# Varying an antibody against the CqsS sensor kinase

The starting design is an antibody Fv modelled against part of CqsS, the CAI-1 autoinducer sensor kinase/phosphatase from Desulfovibrionaceae.

Target: MRFLIVDDDESIHLFMQVILAPYGECATASTGERAVEMFARARDEGRPFDVVLMDILMPGMDGHQAAELMRAREMEDGVAEADSFKLAMITCVVDDTSVDKAFFNTRACIYIVKPLDRHKVVSELREHFII

Starting design: VH: EVQLVQSGAEVKKPGESLKISCKGSGYTSTYQSIAWVRQMPGKGLEWMGMILPRVSYTRYSPSFQGQVTISADKSITTAYLQWSSLKASDTAMYYCARSSEEDAHIVEYWGQGTLVTVSS VL: DIVMTQTPLSSPVTLGQPASISCRSSQSLLHSRGNNYLSWLQQRPGQPPRLLIYKASNRLSGVPDRFSGSGAGTDFTLKISRVEAEDVGVYYCMQVLKYPWTFGGGTKVEIK

A model of the two together, with the target as the first chain:
Amino acid sequence: MRFLIVDDDESIHLFMQVILAPYGECATASTGERAVEMFARARDEGRPFDVVLMDILMPGMDGHQAAELMRAREMEDGVAEADSFKLAMITCVVDDTSVDKAFFNTRACIYIVKPLDRHKVVSELREHFII
Amino acid sequence: EVQLVQSGAEVKKPGESLKISCKGSGYTSTYQSIAWVRQMPGKGLEWMGMILPRVSYTRYSPSFQGQVTISADKSITTAYLQWSSLKASDTAMYYCARSSEEDAHIVEYWGQGTLVTVSS
Amino acid sequence: DIVMTQTPLSSPVTLGQPASISCRSSQSLLHSRGNNYLSWLQQRPGQPPRLLIYKASNRLSGVPDRFSGSGAGTDFTLKISRVEAEDVGVYYCMQVLKYPWTFGGGTKVEIK
Repeated sequence: MRFLIVDDDESIHLFMQVILAPYGECATASTGERAVEMFARARDEGRPFDVVLMDILMPGMDGHQAAELMRAREMEDGVAEADSFKLAMITCVVDDTSVDKAFFNTRACIYIVKPLDRHKVVSELREHFII
Repeated sequence: EVQLVQSGAEVKKPGESLKISCKGSGYTSTYQSIAWVRQMPGKGLEWMGMILPRVSYTRYSPSFQGQVTISADKSITTAYLQWSSLKASDTAMYYCARSSEEDAHIVEYWGQGTLVTVSS
Repeated sequence: DIVMTQTPLSSPVTLGQPASISCRSSQSLLHSRGNNYLSWLQQRPGQPPRLLIYKASNRLSGVPDRFSGSGAGTDFTLKISRVEAEDVGVYYCMQVLKYPWTFGGGTKVEIK
């Protein structure tokens, strides 16, 4: 299983890499722009990411925009919904309108609210069948 | 080493079209947030917009939206800035710039510039 | 759009003396994780811009240590501890927090 961890905070990268190491290999990106490039490159190389953990609030391209571009790339490639990557959004923001838009526009599986801890992350991902 | 090489200086008349280029080399990464920046004679810098070539995503400054087209070729190594109809006020130096591989917000690499002169 | 205001417009400096350039943004450039998305560029006469400082205080590899950036939020400073002849040029601050990205008006550093 290949994970892409997208957050502008390097400490989140290290935290998630430790937690997710038993479940597969991890790659990290510090910006939405970099994340969509890495996602597209992985598809071009025949090694697509299975799971994306995406921070919402990032400078420039935010997590919703990045996720929409990733979904658009799968649609361009003819990827069926059952084979599409699983998306977990990570946020400091709890806003009912924003959450509703995210689930419809990005097809996110879950939202995980910061602050993060190991038990919370693992239980949320298992509850939604991501790991 | 990363290098950005821009196409040569242009002398044009108002109403003519123009497409200038920015070619990147010396890297193995596919990340290419490429921006265009205008500098009018004796003036400061203005961000015109950017492209992520691999995903065909563009963003324009409102001042340039609809005035120019930013594009890239399929190889993702060359970005373009294009006018359908030049104006005398388009006389300027145009720079391309590329972000670092690690962070799109670190505009590390700059082209040498393309001088565009539009006069009747 | 975030407006960037630089002062002074011109900074004539005696060789070997310090120079200080201010940049103010119309909105905070501080992101929720403590980074300030402000860059400093140098443009020598007849040359393209060159990145010196990113995220307010991080010096790009190969930039001399006489250049330093500081500040947070809306107020930022570029300092040159000992101005050399090669430091003549125009310096720009640039915000990279929100599209469209925007530049300050520039500060010309020259030897008097």

H: and L: mark the binder's heavy and light chains, and unprefixed residues belong to the target. Numbering is sequential along each chain.

CDR-H1 and CDR-H2 face a charged target helix bearing Glu33, Arg34, Glu37 and Arg41. CDR-H3 and the light chain gather around the loop containing Pro59. Structures and outcomes alike come from computation, not laboratory measurement. Each trial is compared with the parent sequence, the best design so far.

## 1. H:V55Y

With H:V55Y, the modelled interface deteriorates sharply. H:Val55 in CDR-H2 rests against Val36, whereas the variant cannot be placed reliably. An aromatic ring may be too large for this hydrophobic contact, and valine stays.

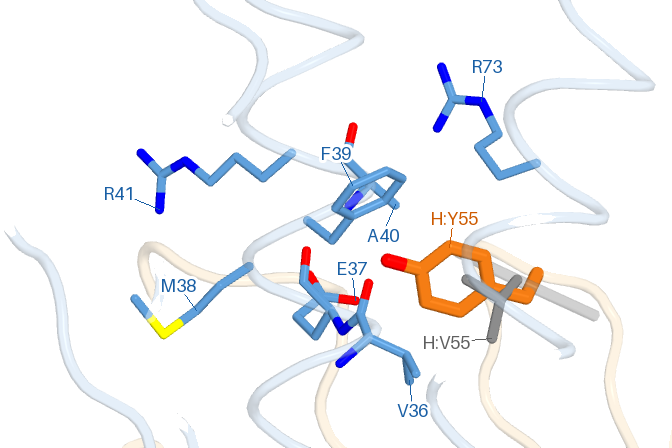
H:V55Y overlaid on the parent pose near Val36 and Ala40, with the old side chain gray, the new one orange and target residues blue. Each close-up shows one of several predicted models, with close polar atoms joined by dashes; the text counts only contacts that most of the models share.

## 2. H:H105F

H:H105F is computed to be unfavorable and is dropped. In CDR-H3, H:His105 touches Thr31 and Pro59 and hydrogen-bonds to the Pro59 backbone. Phenylalanine keeps only the packing. The lost bond need not be the cause, since the larger, nonpolar ring may itself fit poorly.

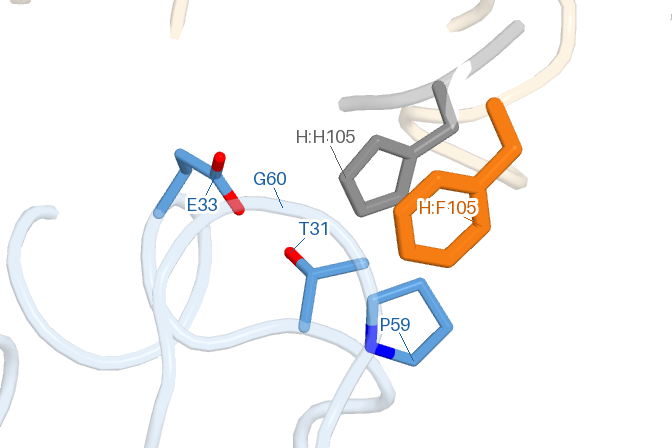
H:H105F beside Thr31 and Pro59.

## 3. H:Y57R/L:Y99F

Computed binding goes down steeply with H:Y57R/L:Y99F, so neither replacement is kept. In the parent sequence, H:Tyr57 lies against Met61 and Leu69, while L:Tyr99 touches Gly60 and hydrogen-bonds to Glu33. The variant's pose is uncertain. A charge beside hydrophobic residues, the missing hydroxyl, or both could be responsible.

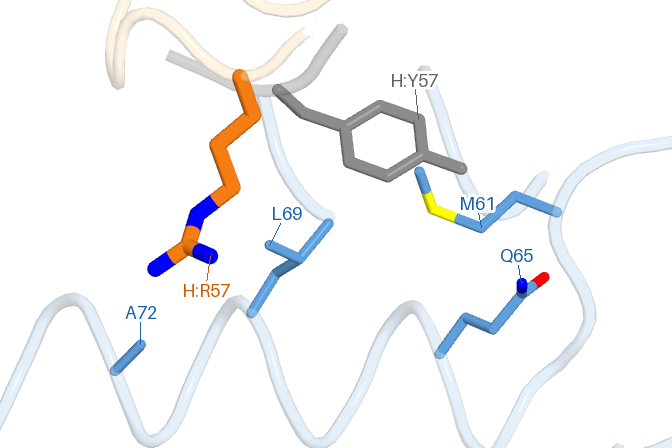
H:Y57R overlaid on the parent pose near Met61, Gln65 and Leu69.

## 4. H:Y31D

H:Y31D is predicted to boost binding and enters the parent sequence. H:Tyr31 in CDR-H1 leans on Arg34 and Glu37. Aspartate retains those contacts, reaches Met38 and forms a salt bridge with Arg41, so charge pairing plausibly helps. Nearby, H:Leu52 picks up Val36 and Met61, and H:Arg54 gains a backbone hydrogen bond to Glu37.

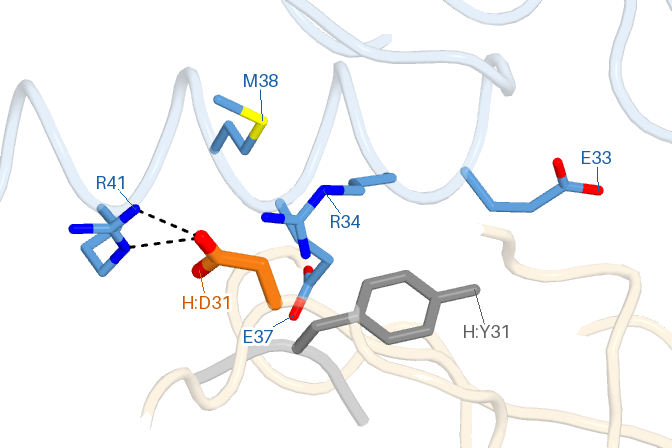
H:Y31D among Arg34, Glu37, Met38 and Arg41.

## 5. L:Y37I

L:Y37I is far inferior by the score and is discarded. L:Tyr37 in CDR-L1 sits against Pro59, but no dependable pose emerges with isoleucine. Aromatic rings stack well on proline, an arrangement a shorter, branched side chain probably cannot reproduce.

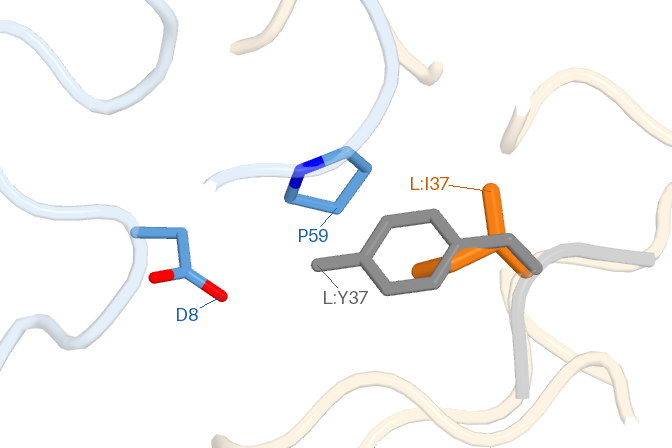
L:Y37I overlaid on the parent pose near Asp8 and Pro59.

## 6. H:H105T/L:H31L

The modelled interface improves with H:H105T/L:H31L, and both replacements carry forward. H:Thr105 still touches Pro59 but gives up histidine's hydrogen bond and Thr31 contact. L:Leu31, like the histidine before it, meets Leu57, Met58 and Pro59. Elsewhere, L:Tyr37 gains a hydrogen bond to Asp8, while the recently added contacts of H:Leu52 disappear.

Leucine may better match this nonpolar loop, but neither replacement is tested alone, so the credit cannot be divided.

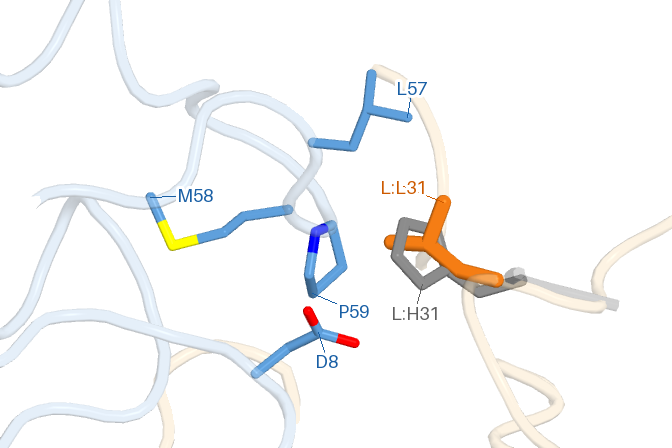
L:H31L beside Leu57, Met58 and Pro59.

## 7. L:R33G

L:R33G leaves computed binding about level and is not adopted. L:Arg33 in CDR-L1 forms a salt bridge with Asp9, whereas glycine only grazes Asp8 and Asp9. The bridge apparently adds little, as is common when water competes for the charges.

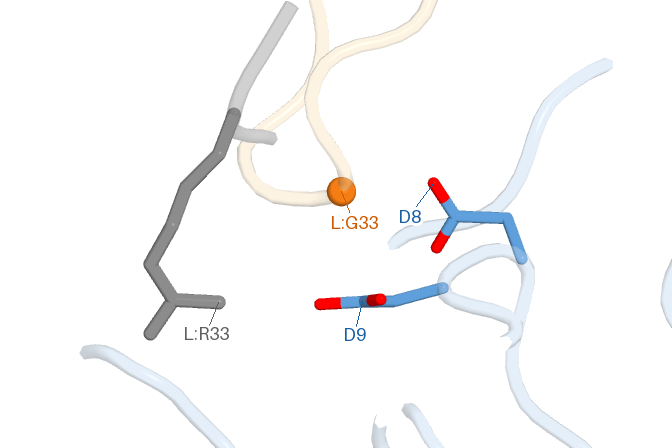
L:R33G near Asp8 and Asp9.

## 8. L:L31Y/L:Y99H

L:L31Y/L:Y99H is predicted to diminish binding greatly, and the parent sequence stands. L:Leu31 covers Leu57 through Pro59, and L:Tyr99 in CDR-L3 bonds to Glu33, but the variant has no trustworthy placement. Tyrosine might crowd the loop, or histidine might fall short of Glu33.

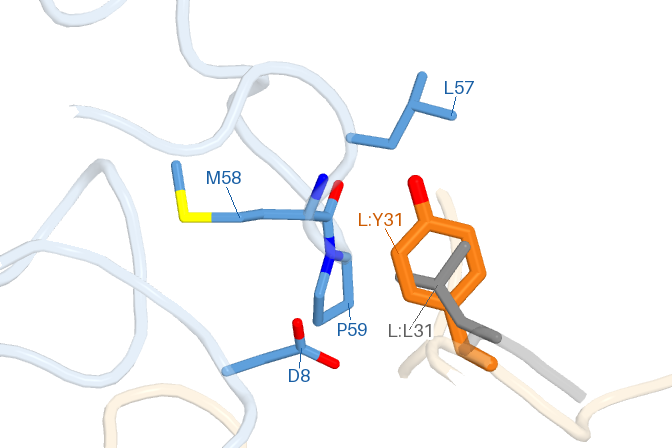
L:L31Y beside Leu57, Met58 and Pro59.

## 9. H:V107I

H:V107I is computed to be neutral, so valine remains. Neither residue at this CDR-H3 position makes lasting contact with the target, which probably explains why one extra carbon matters so little.

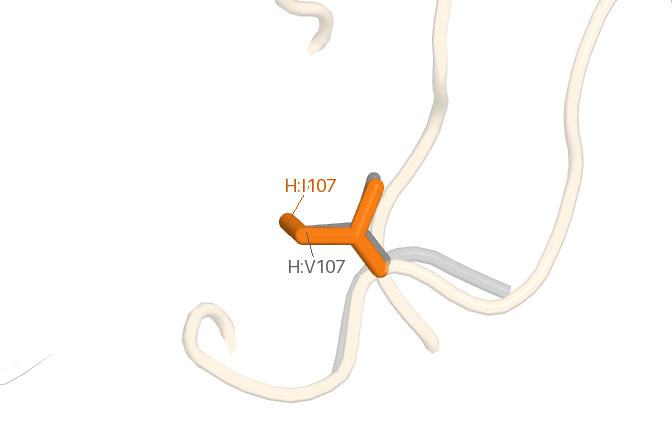
H:V107I, with no target residue close enough to draw.

## 10. H:S29Y/L:R33A

With H:S29Y/L:R33A, computed binding hardly moves, and neither is retained. H:Ser29 hydrogen-bonds to Arg41, against which tyrosine packs instead. L:Ala33 trades arginine's salt bridge for simple contact with Asp8 and Asp9. Both exchanges may be neutral, or they may offset each other.

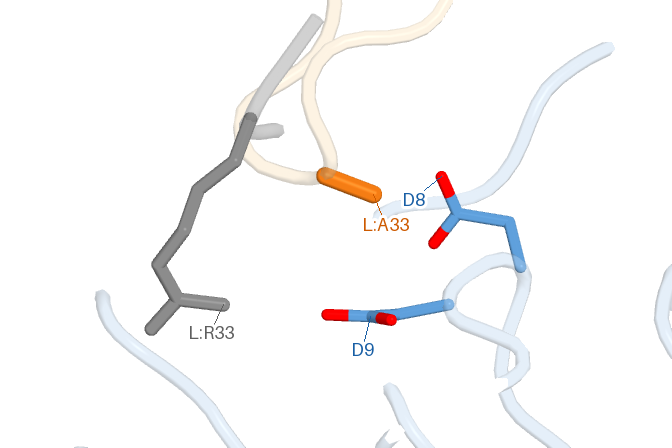
L:R33A near Asp8 and Asp9.

## 11. H:Q32G

Computed binding goes up with H:Q32G, which joins the parent sequence. H:Gln32 has no persistent target contact, but glycine makes a backbone hydrogen bond to Glu37. H:Asp31 gains a salt bridge with Arg34, and H:Glu101 swaps its backbone bond to Arg34 for packing. Glycine's flexibility may let CDR-H1 settle more closely onto the helix.

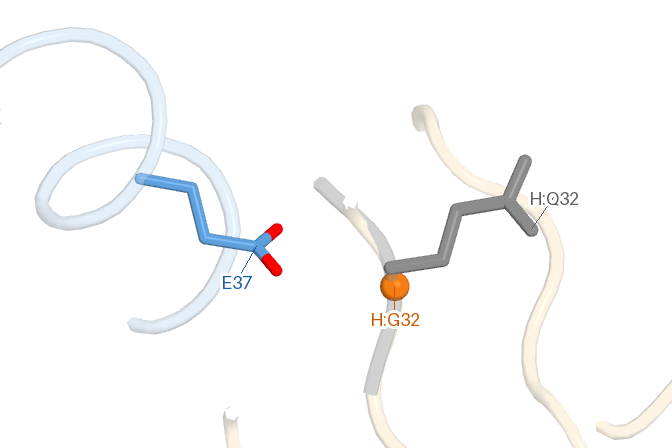
H:Q32G beside Glu37.

## 12. L:R33H

L:R33H is about equal by the score, so arginine stays. L:Arg33 pairs with Asp9 but lies near the similarly charged Lys114. Histidine hydrogen-bonds to Asp8, Asp55 and Lys114 instead. The contacts do not explain why this richer network brings no gain.

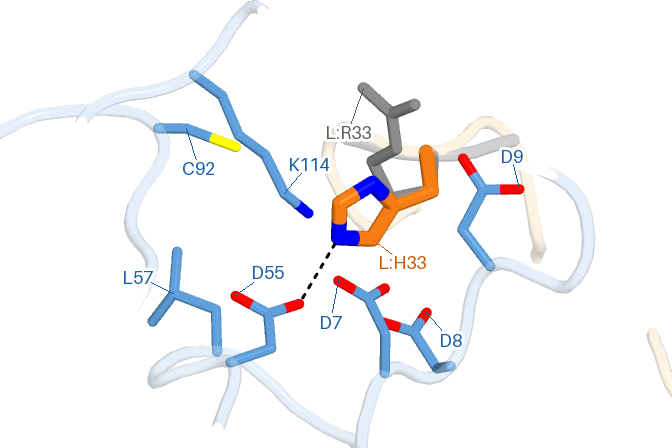
L:R33H among Asp8, Asp9, Asp55 and Lys114.

## 13. H:L52Y

H:L52Y is computed to be strongly unfavorable and is set aside. H:Leu52 in CDR-H2 touches Glu33, and tyrosine touches both Glu33 and Glu37. Those contacts alone do not account for the drop, though a bulky ring could strain the fit against the helix.

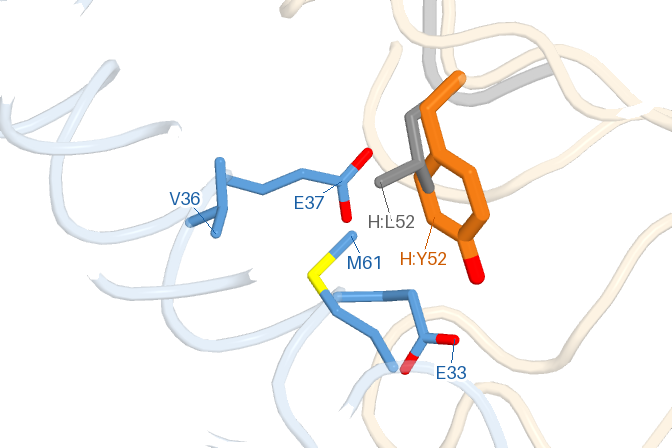
H:L52Y near Glu33, Val36, Glu37 and Met61.

## 14. H:Y57N

Predicted binding holds steady with H:Y57N, which is not carried forward. H:Tyr57 in CDR-H2 spans Met61, Gln65 and Leu69, while asparagine reaches only Leu69. The ring's broader coverage therefore seems dispensable.

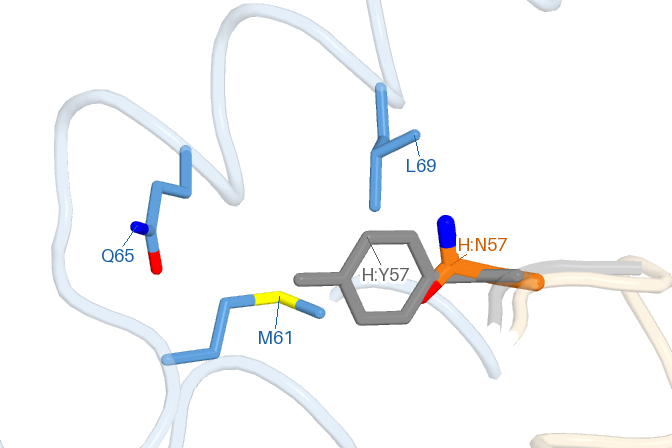
H:Y57N beside Met61, Gln65 and Leu69.

## 15. H:L52V

H:L52V makes little difference to computed binding, and leucine is kept. Valine preserves leucine's Glu33 contact and adds Glu37. Tyrosine has the same partners yet fares far worse, suggesting that size or shape matters here.

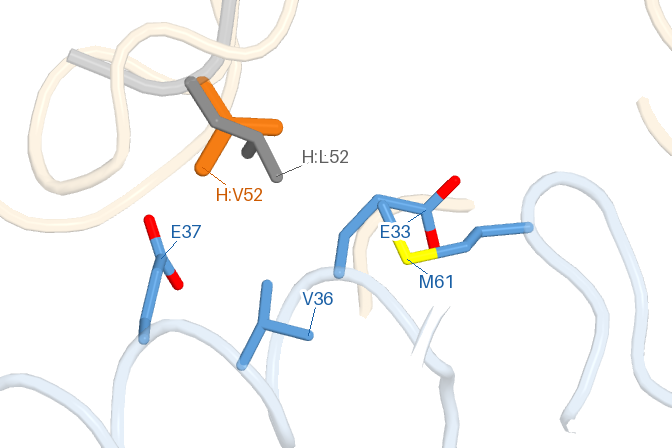
H:L52V near Glu33, Val36, Glu37 and Met61.

## What this target wants from a binder

The best design carries H:Y31D/H:Q32G/H:H105T/L:H31L. It is far superior to the start by the score, and its interface is predicted with confidence.

Final design: VH: EVQLVQSGAEVKKPGESLKISCKGSGYTSTDGSIAWVRQMPGKGLEWMGMILPRVSYTRYSPSFQGQVTISADKSITTAYLQWSSLKASDTAMYYCARSSEEDATIVEYWGQGTLVTVSS VL: DIVMTQTPLSSPVTLGQPASISCRSSQSLLLSRGNNYLSWLQQRPGQPPRLLIYKASNRLSGVPDRFSGSGAGTDFTLKISRVEAEDVGVYYCMQVLKYPWTFGGGTKVEIK

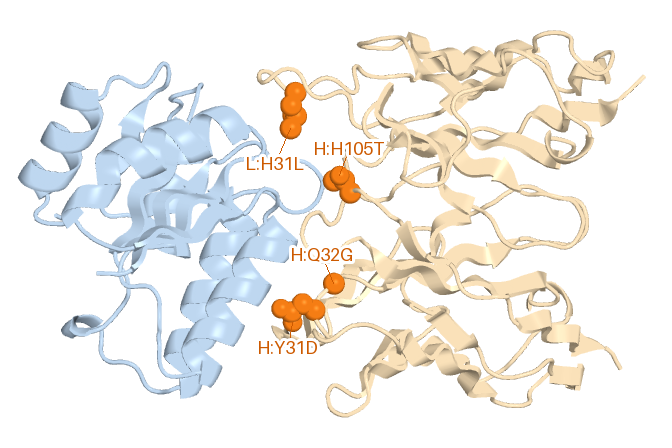
The final complex, with the target pale blue, the binder pale orange and side chains that differ from the start as orange spheres.

Along the charged helix, the predictions favor acidic H:Asp31 within reach of the target's arginines, followed by H:Gly32, whose backbone bonds to Glu37. H:Glu101 pairs with Arg34 and H:Arg54 with Asp44, though neither binder residue is varied. Modest aliphatic side chains suit H:52 and H:55, and tyrosine is best avoided at both.

Around Pro59, the predictions favor aromatic L:Tyr37 and the combination of nonpolar L:Leu31 with small H:Thr105. They disfavor isoleucine at L:37 and phenylalanine at H:105. Keeping L:Tyr99 and its bond to Glu33 looks prudent, although it is only ever replaced alongside another residue. L:33 and H:107 tolerate the replacements tried, and H:57 accepts asparagine, all without predicted gain.